Engineer: The target is a GNAT family N-acetyltransferase from Cyanophyceae: MEETIRIRAINRQDWDRVLKGFEAQNMQQVLEVVRSDGQKAGTICESQDGKCYVNGHPETDYASLQAAATALMKGEAES

The starting nanobody, numbered sequentially along its chain, is: EVQLQESGGGLVQAGGSLRLSCAASGSSIRGLSGGWYRQAPGKQREVVAVILGDGITFYVDSVKGRFTISRDNAKNTVYLQMNSLKPEDTAVYYCNVENLGPPRWREWGKGTLVTVSS

Structure prediction before any mutation:
């Protein structure tokens, strides 16, 4: 069974409200990850230097969106 | 050393379809993550679709229901089926493949141009 997940960019004006553990000025993109049933799986944040994070977890960086998404879907981090 | 070759780009009318292929050589892509990204002139490269090692797929909201990413392990190829194309889909499309390790590596294709005319 194939699960399809949507990625939605969060507008910059909402970043201060959404980000947990990050400064909006240090981010270049904030992406909401939404399951097919509409439930939020989490948020992935990309910093200006190109590293990715799961929102709420600044202690762990990922080299790519795909690495952060993998960690998010494994349940290793959620926010 | 893994090398990626994209194909399937071209000029197509709005409402049309294209299938992009990203053939890998040098290593198996079984269980690896694949992605398609696009870059329109003057814009940043953006994610279009991702397929994770376990087969979960992600799509940017603007292509939902129109594009499908898949991986064919026997052909060592990642695909992007693009249906109901719109002029705003015009971009250079790049594929990548990523092994999260060990050994960790990521490779990009050189890109294939998709032009959608109205």
């Amino acid at each position: 069974m194939e699960e399809t997940i949507r990625i939605r960019a969060i507008n910059r004006q909402d970043w201060d409200r959404v980000l947990k553990g990050f400064e909006a000025q240090n981010m270049q993109q904030v992406l909401e990850v939404v399951r097919s049933d509409g439930q939020k799986a989490g948020t992935i944040c990309e910093s200006q230097d190109g590293k990715c994070y799961v929102n709420g977890h600044p202690e762990t960086d990922y080299a790519s969106l795909q690495a952060a998404a993998t960690a998010l879907m494994k349940g290793e981090a959620e926010s | 050393e893994v090398q990626l070759q994209e194909s399937g780009g071209g000029l197509v009318q709005a409402g049309g379809s294209l299938r992009l292929s990203c053939a890998a050589s040098g290593s198996s892509i079984r269980g690896l993550s694949g992605g398609w990204y696009r870059q329109a002139p003057g814009k940043q490269r953006e994610v279009v679709a991702v397929i994770l090692g376990d087969g979960i797929t992600f799509y940017v909201d603007s292509v939902k229901g129109r594009f499908t990413i898949s991986r064919d392990n026997a052909k060592n190829t990642v695909y992007l089926q693009m249906n109901s194309l719109k002029p705003e889909d015009t971009a250079v499309y790049y594929c990548n493949v990523e092994n999260l390790g060990p050994p960790r590596w990521r490779e990009w294709g050189k890109g294939t141009l998709v032009t959608v005319s109205s």

Analyst: All structures and binding outcomes here are computed, not measured.

Engineer: The first variant has p.Phe58Leu in CDR2 and p.Arg104Tyr in CDR3. Phe58 contacts target Ile5, Ile7, Val33, Ala69 and Met73, while Arg104 has no steady partner. Is binding unaffected?

Analyst: No, predicted binding rises, and both mutations carry forward. Leu58 keeps only target Ile5 and Ile7, and Tyr104 makes no steady contact. Leucine may fit that hydrophobic patch more comfortably, but the credit cannot be divided.

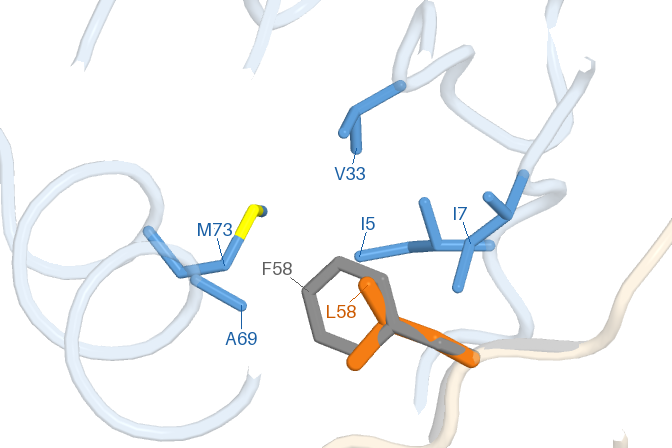
Position 58 with p.Phe58Leu (old side chain gray, new orange) beside target Ile5, Ile7, Ala69 and Met73 (blue). Throughout, dashed lines are the polar contacts of just the one model drawn; a bond that most other predictions lack is treated as absent in the text.

Engineer: Next come p.Gly35Ser in CDR1 and p.Leu100Pro in CDR3. Gly35 grazes target Gln66, and Leu100 rests on Gln66, Ala67 and Thr70. Does this improve, impair or maintain binding?

Analyst: It likely impairs it greatly, so neither stays. Ser35 hydrogen-bonds to target Gln66, but binder Ser33 loses that bond and Pro100 has no steady contact. Proline may bend the loop away from the helix.

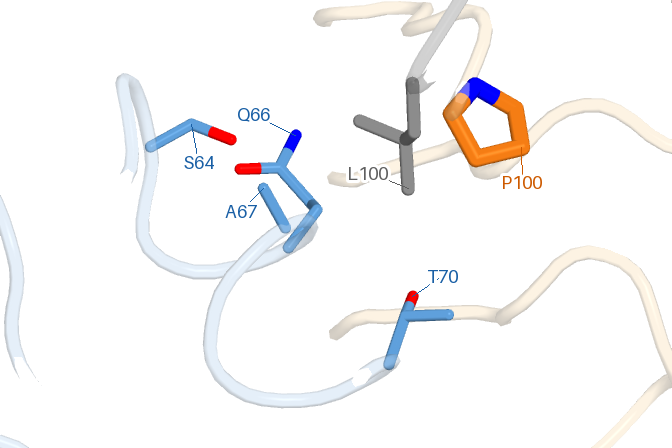
The p.Leu100Pro site near target Gln66, Ala67 and Thr70.

Engineer: In CDR2, Thr57 pairs backbone to backbone with target Ile5. Does p.Thr57Leu sacrifice binding strength?

Analyst: No, predicted strength improves, and Leu57 is kept. It forms backbone hydrogen bonds with target Glu3 and Ile5 and lies against Glu2. The longer nonpolar side chain probably helps secure the pairing along the target's strand.

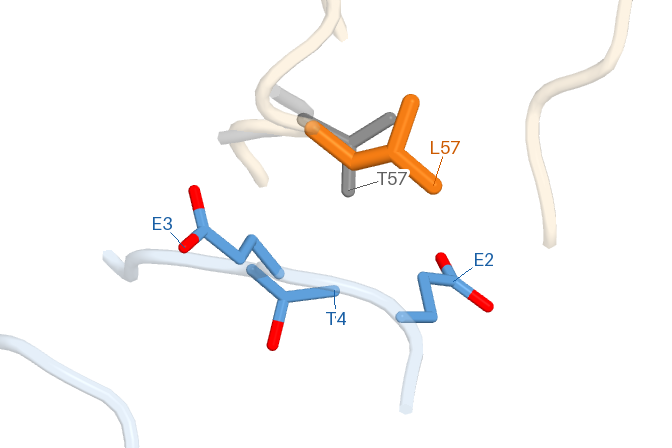
The p.Thr57Leu site with target Glu2, Glu3 and Thr4.

Engineer: Take p.Gly34Arg in CDR1 with p.Leu100Phe. Gly34 brushes target Gln66, and Leu100 covers Gln66, Ala67 and Thr70. Is this an improvement over the best design so far?

Analyst: Yes, a predicted improvement, and both are retained. Phe100 covers the same residues, while Arg34 finds no steady partner. Binder Arg71 gains a salt bridge to target Glu2, and binder Glu98 a hydrogen bond to Gln66, though other contacts go. The pose may settle differently, and neither mutation can claim the gain alone.

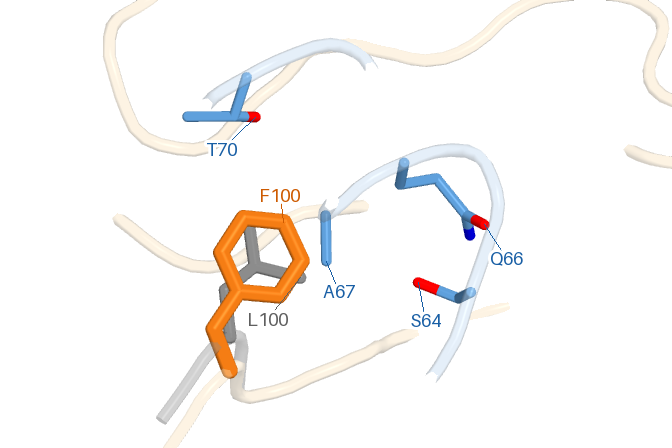
The p.Leu100Phe site against target Gln66, Ala67 and Thr70.

Engineer: Leu57 now touches target Glu2 and Thr4, besides its backbone pairing. Up, down or flat after p.Leu57Gly?

Analyst: Sharply down in the prediction, so Leu57 stays. The backbone bonds survive, but the side-chain packing disappears. Glycine's flexibility probably also makes the strand harder to hold in place.

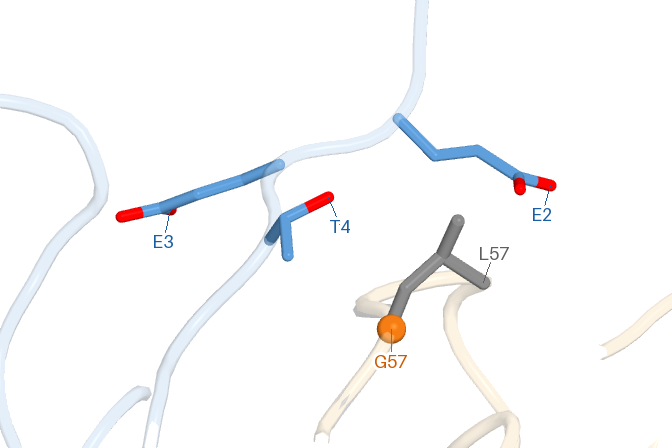
The p.Leu57Gly site with target Glu2, Glu3 and Thr4.

Engineer: In CDR2, Leu52 meets target Gln66, and Leu58 meets Ile5 and Ile7. Would p.Leu52Ile with p.Leu58Gln leave binding unaffected?

Analyst: No, predicted binding falls steeply, and the pair is dropped. The complex cannot be modelled reliably, so new contacts are unknown. A polar amide against two isoleucines is a plausible cause, though Ile52 may contribute.

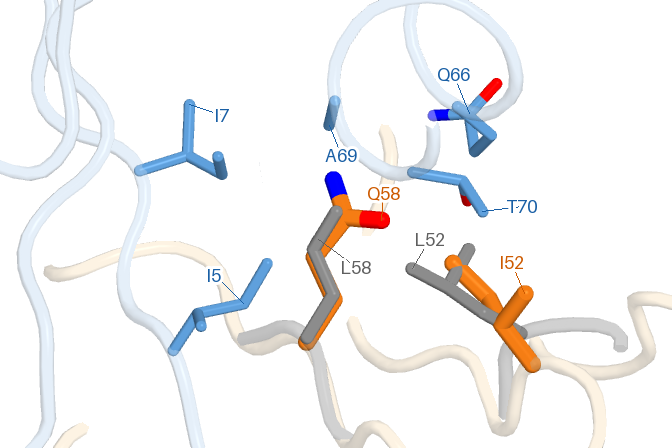
The p.Leu58Gln and p.Leu52Ile sites near target Ile5, Ile7 and Gln66.

Engineer: Phe100 lies on target Gln66, Ala67 and Thr70, and Arg106 in CDR3 hydrogen-bonds to the backbone of target Ala63. What is your estimate for p.Phe100Ile with p.Arg106Asn?

Analyst: Binding likely holds level, and the best design so far stands. Ile100 keeps all three contacts, while Asn106 has no steady one. The arginine's bond appears dispensable.

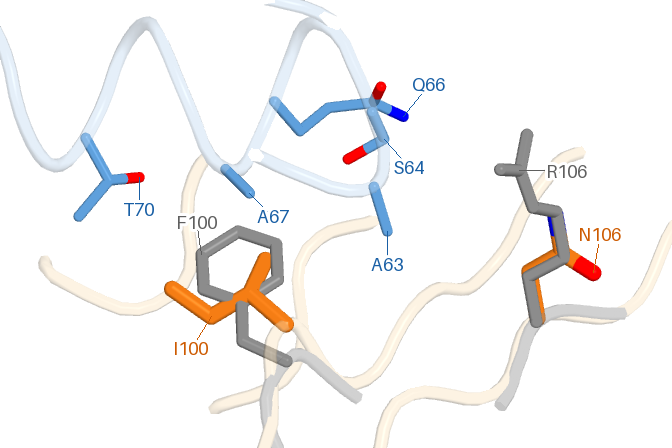
The p.Phe100Ile and p.Arg106Asn sites near target Ala63, Gln66, Ala67 and Thr70.

Engineer: Leu58 sits against target Ile5 and Ile7. Its CDR2 neighbour Tyr59 pairs with their backbone and rests on Thr4. Does p.Leu58Arg with p.Tyr59His sacrifice strength?

Analyst: Yes, a great deal by prediction, so both are discarded. No trustworthy pose emerges. Burying a charge among hydrophobic residues would be costly, but the histidine may share the blame.

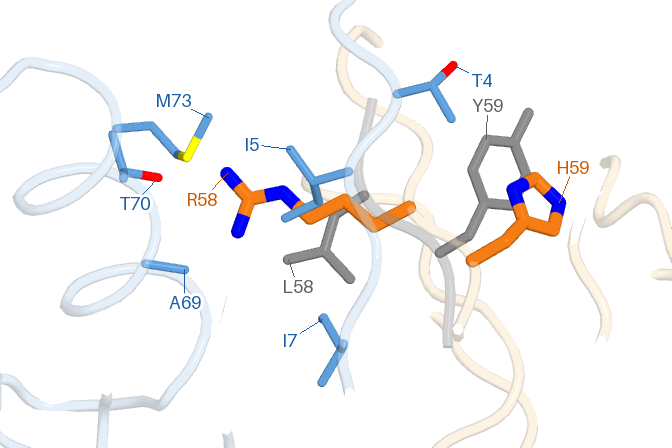
The p.Tyr59His and p.Leu58Arg sites near target Thr4, Ile5 and Ile7.

Engineer: Is p.Tyr59Arg alone, at that same contact with target Thr4, Ile5 and Ile7, an improvement?

Analyst: No, it is a large predicted step backward, and Tyr59 stays. Arg59 keeps those contacts, yet binder Ile56 loses target Glu3 and binder Leu57 loses Glu2. The flat ring may steady the strand better than a flexible, charged chain.

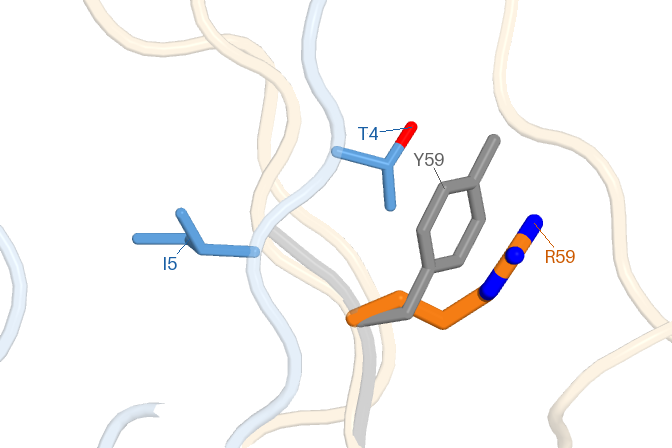
The p.Tyr59Arg site beside target Thr4 and Ile5.

Engineer: Gly55 in CDR2 skims target Glu2 and Glu3, and Leu58 contacts Ile5 and Ile7. Up, down or flat for p.Gly55Ser with p.Leu58Pro?

Analyst: Predicted binding is far down, with no dependable pose, and neither is kept. Proline lacks a backbone NH and probably distorts the pairing strand. Serine could also strain the preceding turn.

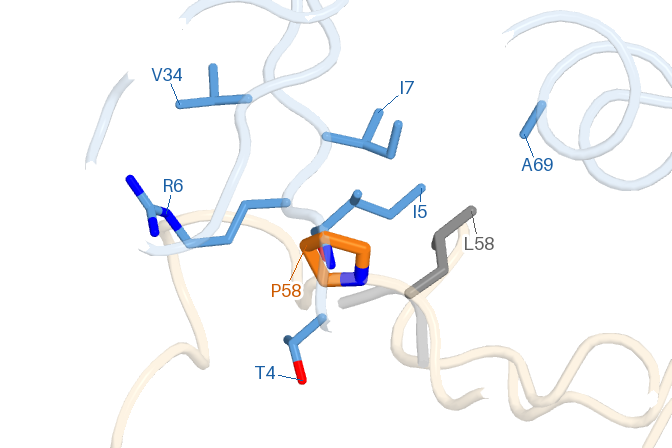
The p.Leu58Pro variant laid onto the earlier design's pose, near target Ile5, Arg6 and Ile7.

Engineer: In CDR3, Asn96 hydrogen-bonds to target Gln66, and Phe100 covers Gln66, Ala67 and Thr70. Is binding unaffected by p.Asn96Asp with p.Phe100Arg?

Analyst: Yes, essentially, in the prediction, so the pair is not adopted. Asp96 keeps the bond. Arg100 still touches target Ala67 and Thr70, although it nears the like charge of Lys74. Its long carbon chain may supply enough packing.

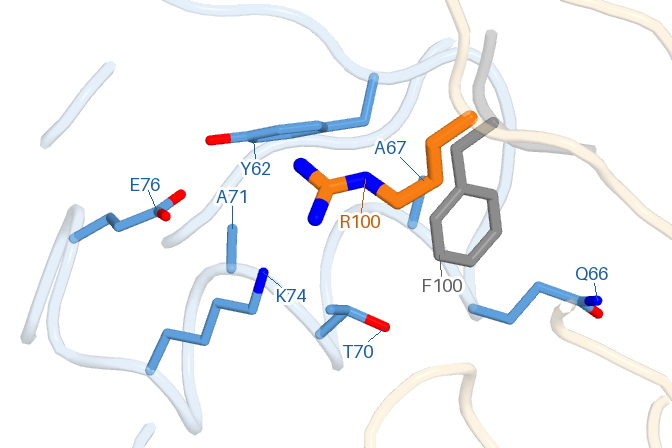
The p.Phe100Arg site with target Ala67, Thr70 and Lys74.

Engineer: Tyr104 now leans on target Ala63, whose backbone bonds to binder Arg106. Does p.Tyr104Trp with p.Arg106Gly improve, impair or maintain binding?

Analyst: It likely impairs it severely, and both are set aside. Trp104 still touches target Ala63, while Gly106 loses the bond. Asn106 lost it without evident cost, so tryptophan's bulk or glycine's looseness seems a likelier cause.

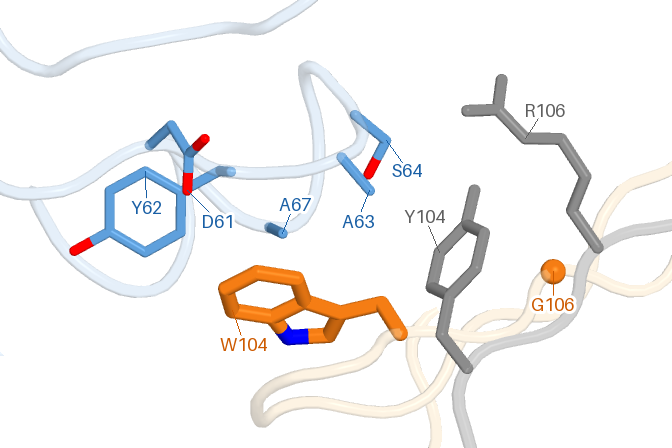
The p.Tyr104Trp and p.Arg106Gly sites around target Tyr62, Ala63 and Ser64.

Engineer: Leu57 packs against target Glu2 and Thr4, and Tyr104 against Ala63. Does p.Leu57Lys with p.Tyr104Arg sacrifice strength?

Analyst: Yes, predicted strength drops, so neither stays. Lys57 keeps the backbone pairing and gains a salt bridge to target Glu2, but the Thr4 and Ala63 packing is lost. An exposed salt bridge may not repay those losses.

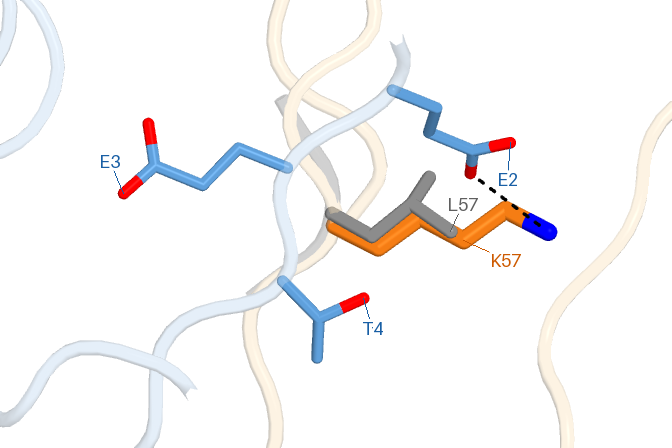
The p.Leu57Lys site with target Glu2, Glu3 and Thr4.

Engineer: Is p.Phe100Ile by itself, replacing the ring on target Gln66, Ala67 and Thr70, an improvement?

Analyst: No, it is predicted to be on par, and Phe100 remains. Ile100 touches target Ala67 and Thr70, suggesting that this helix surface does not need an aromatic ring.

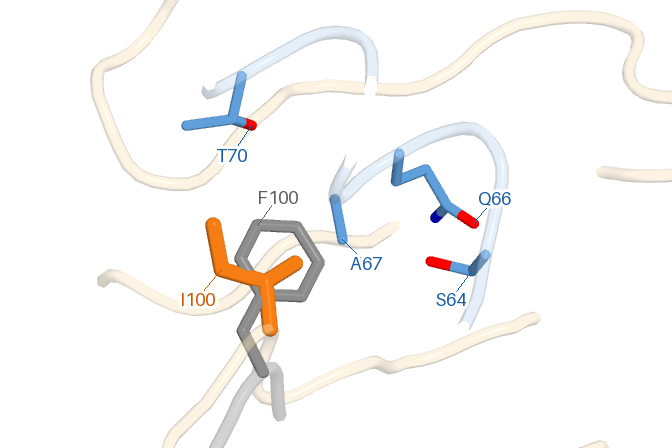
The p.Phe100Ile site against target Gln66, Ala67 and Thr70.

Engineer: Consider p.Leu58Phe with p.Phe100Leu. Leu58 contacts target Ile5 and Ile7, and Phe100 contacts Gln66, Ala67 and Thr70. Up, down or flat?

Analyst: Steeply down by prediction, so both are rejected. Phe58 adds target Leu65 and Ala69, while Leu100 loses Thr70. Since position 100 tolerates isoleucine, I suspect the ring crowds the space between strand and helix, though this pair cannot prove it.

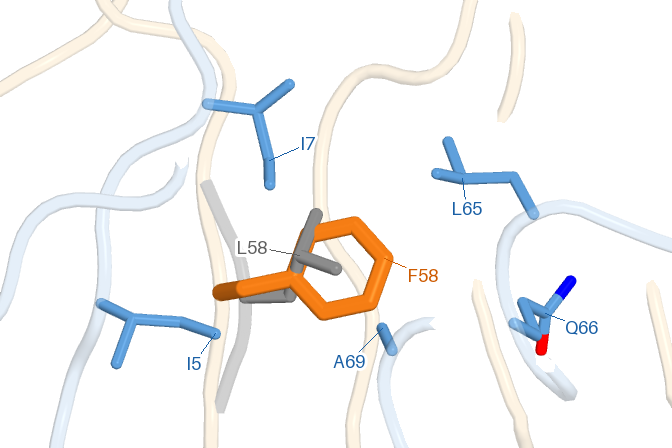
The p.Leu58Phe site among target Ile5, Ile7, Leu65 and Ala69.

Engineer: Ser33 in CDR1 only grazes target Gln66, and Arg106 bonds to target Ala63. Would p.Ser33Gly with p.Arg106Thr leave binding unaffected?

Analyst: Yes, predicted binding is about the same, and the best design so far is unchanged. Gly33 remains marginal and Thr106 has no steady contact, again suggesting that the arginine's bond matters little.

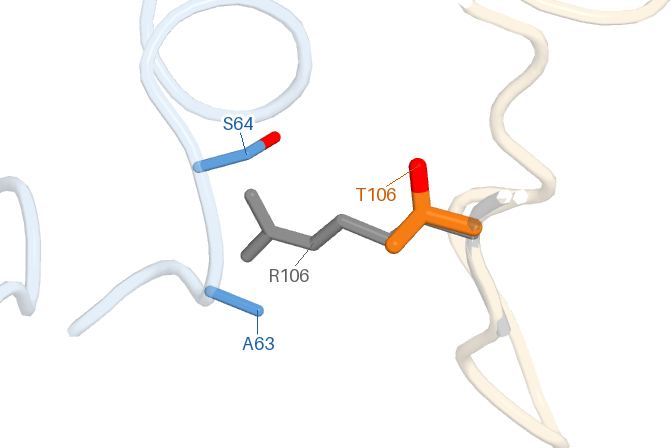
The p.Arg106Thr site near target Ala63 and Ser64.

Engineer: Tyr59 rests on target Thr4 and pairs with Ile5 and Ile7. How do you rate p.Tyr59Lys?

Analyst: It likely impairs binding, so tyrosine stays. Lys59 preserves those contacts, but binder Ile56 loses target Glu3. As with arginine, a flexible cation seems a poor substitute for the ring.

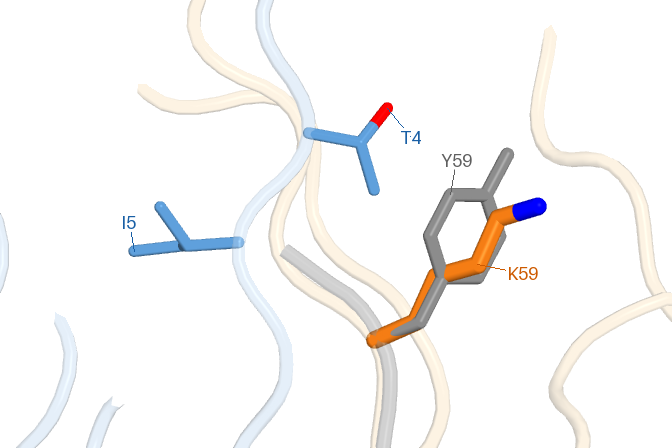
The p.Tyr59Lys site beside target Thr4 and Ile5.

Engineer: Which design is best overall?

Analyst: The one with p.Gly34Arg, p.Thr57Leu, p.Phe58Leu, p.Leu100Phe and p.Arg104Tyr. It has a confidently modelled interface and is predicted to bind far better than the start: EVQLQESGGGLVQAGGSLRLSCAASGSSIRGLSRGWYRQAPGKQREVVAVILGDGILLYVDSVKGRFTISRDNAKNTVYLQMNSLKPEDTAVYYCNVENFGPPYWREWGKGTLVTVSS

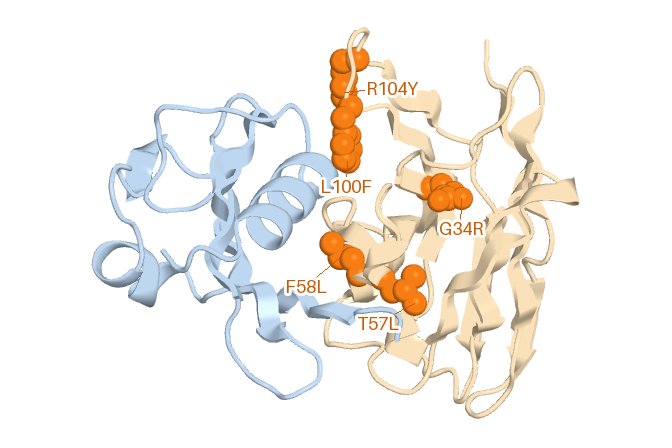
The final complex, target pale blue and binder pale orange, with side chains that differ from the start as orange spheres.

Engineer: What does this target want from a binder?

Analyst: The predictions favor a CDR2 strand paired with the backbone of target Glu3, Ile5 and Ile7. They prefer leucine at binder 57, a moderately sized hydrophobic residue such as leucine at 58, and tyrosine at 59. Alongside, binder Asp61 forms salt bridges with target Arg6 and Arg8, and binder Arg71 with Glu2, though neither was varied.

On the helix, target Gln66 hydrogen-bonds with binder Tyr37, Asn96 and Glu98. Binder 100 suits a side chain that reaches target Ala67 and Thr70, such as phenylalanine or isoleucine. Tyrosine is the favored choice at 104, and 106 appears to accept asparagine or threonine.

Avoid glycine at 57 and arginine or lysine at 59. On the weaker evidence of paired mutations, also avoid polar, charged or aromatic residues at 58, proline at 58 or 100, and Trp104 combined with Gly106.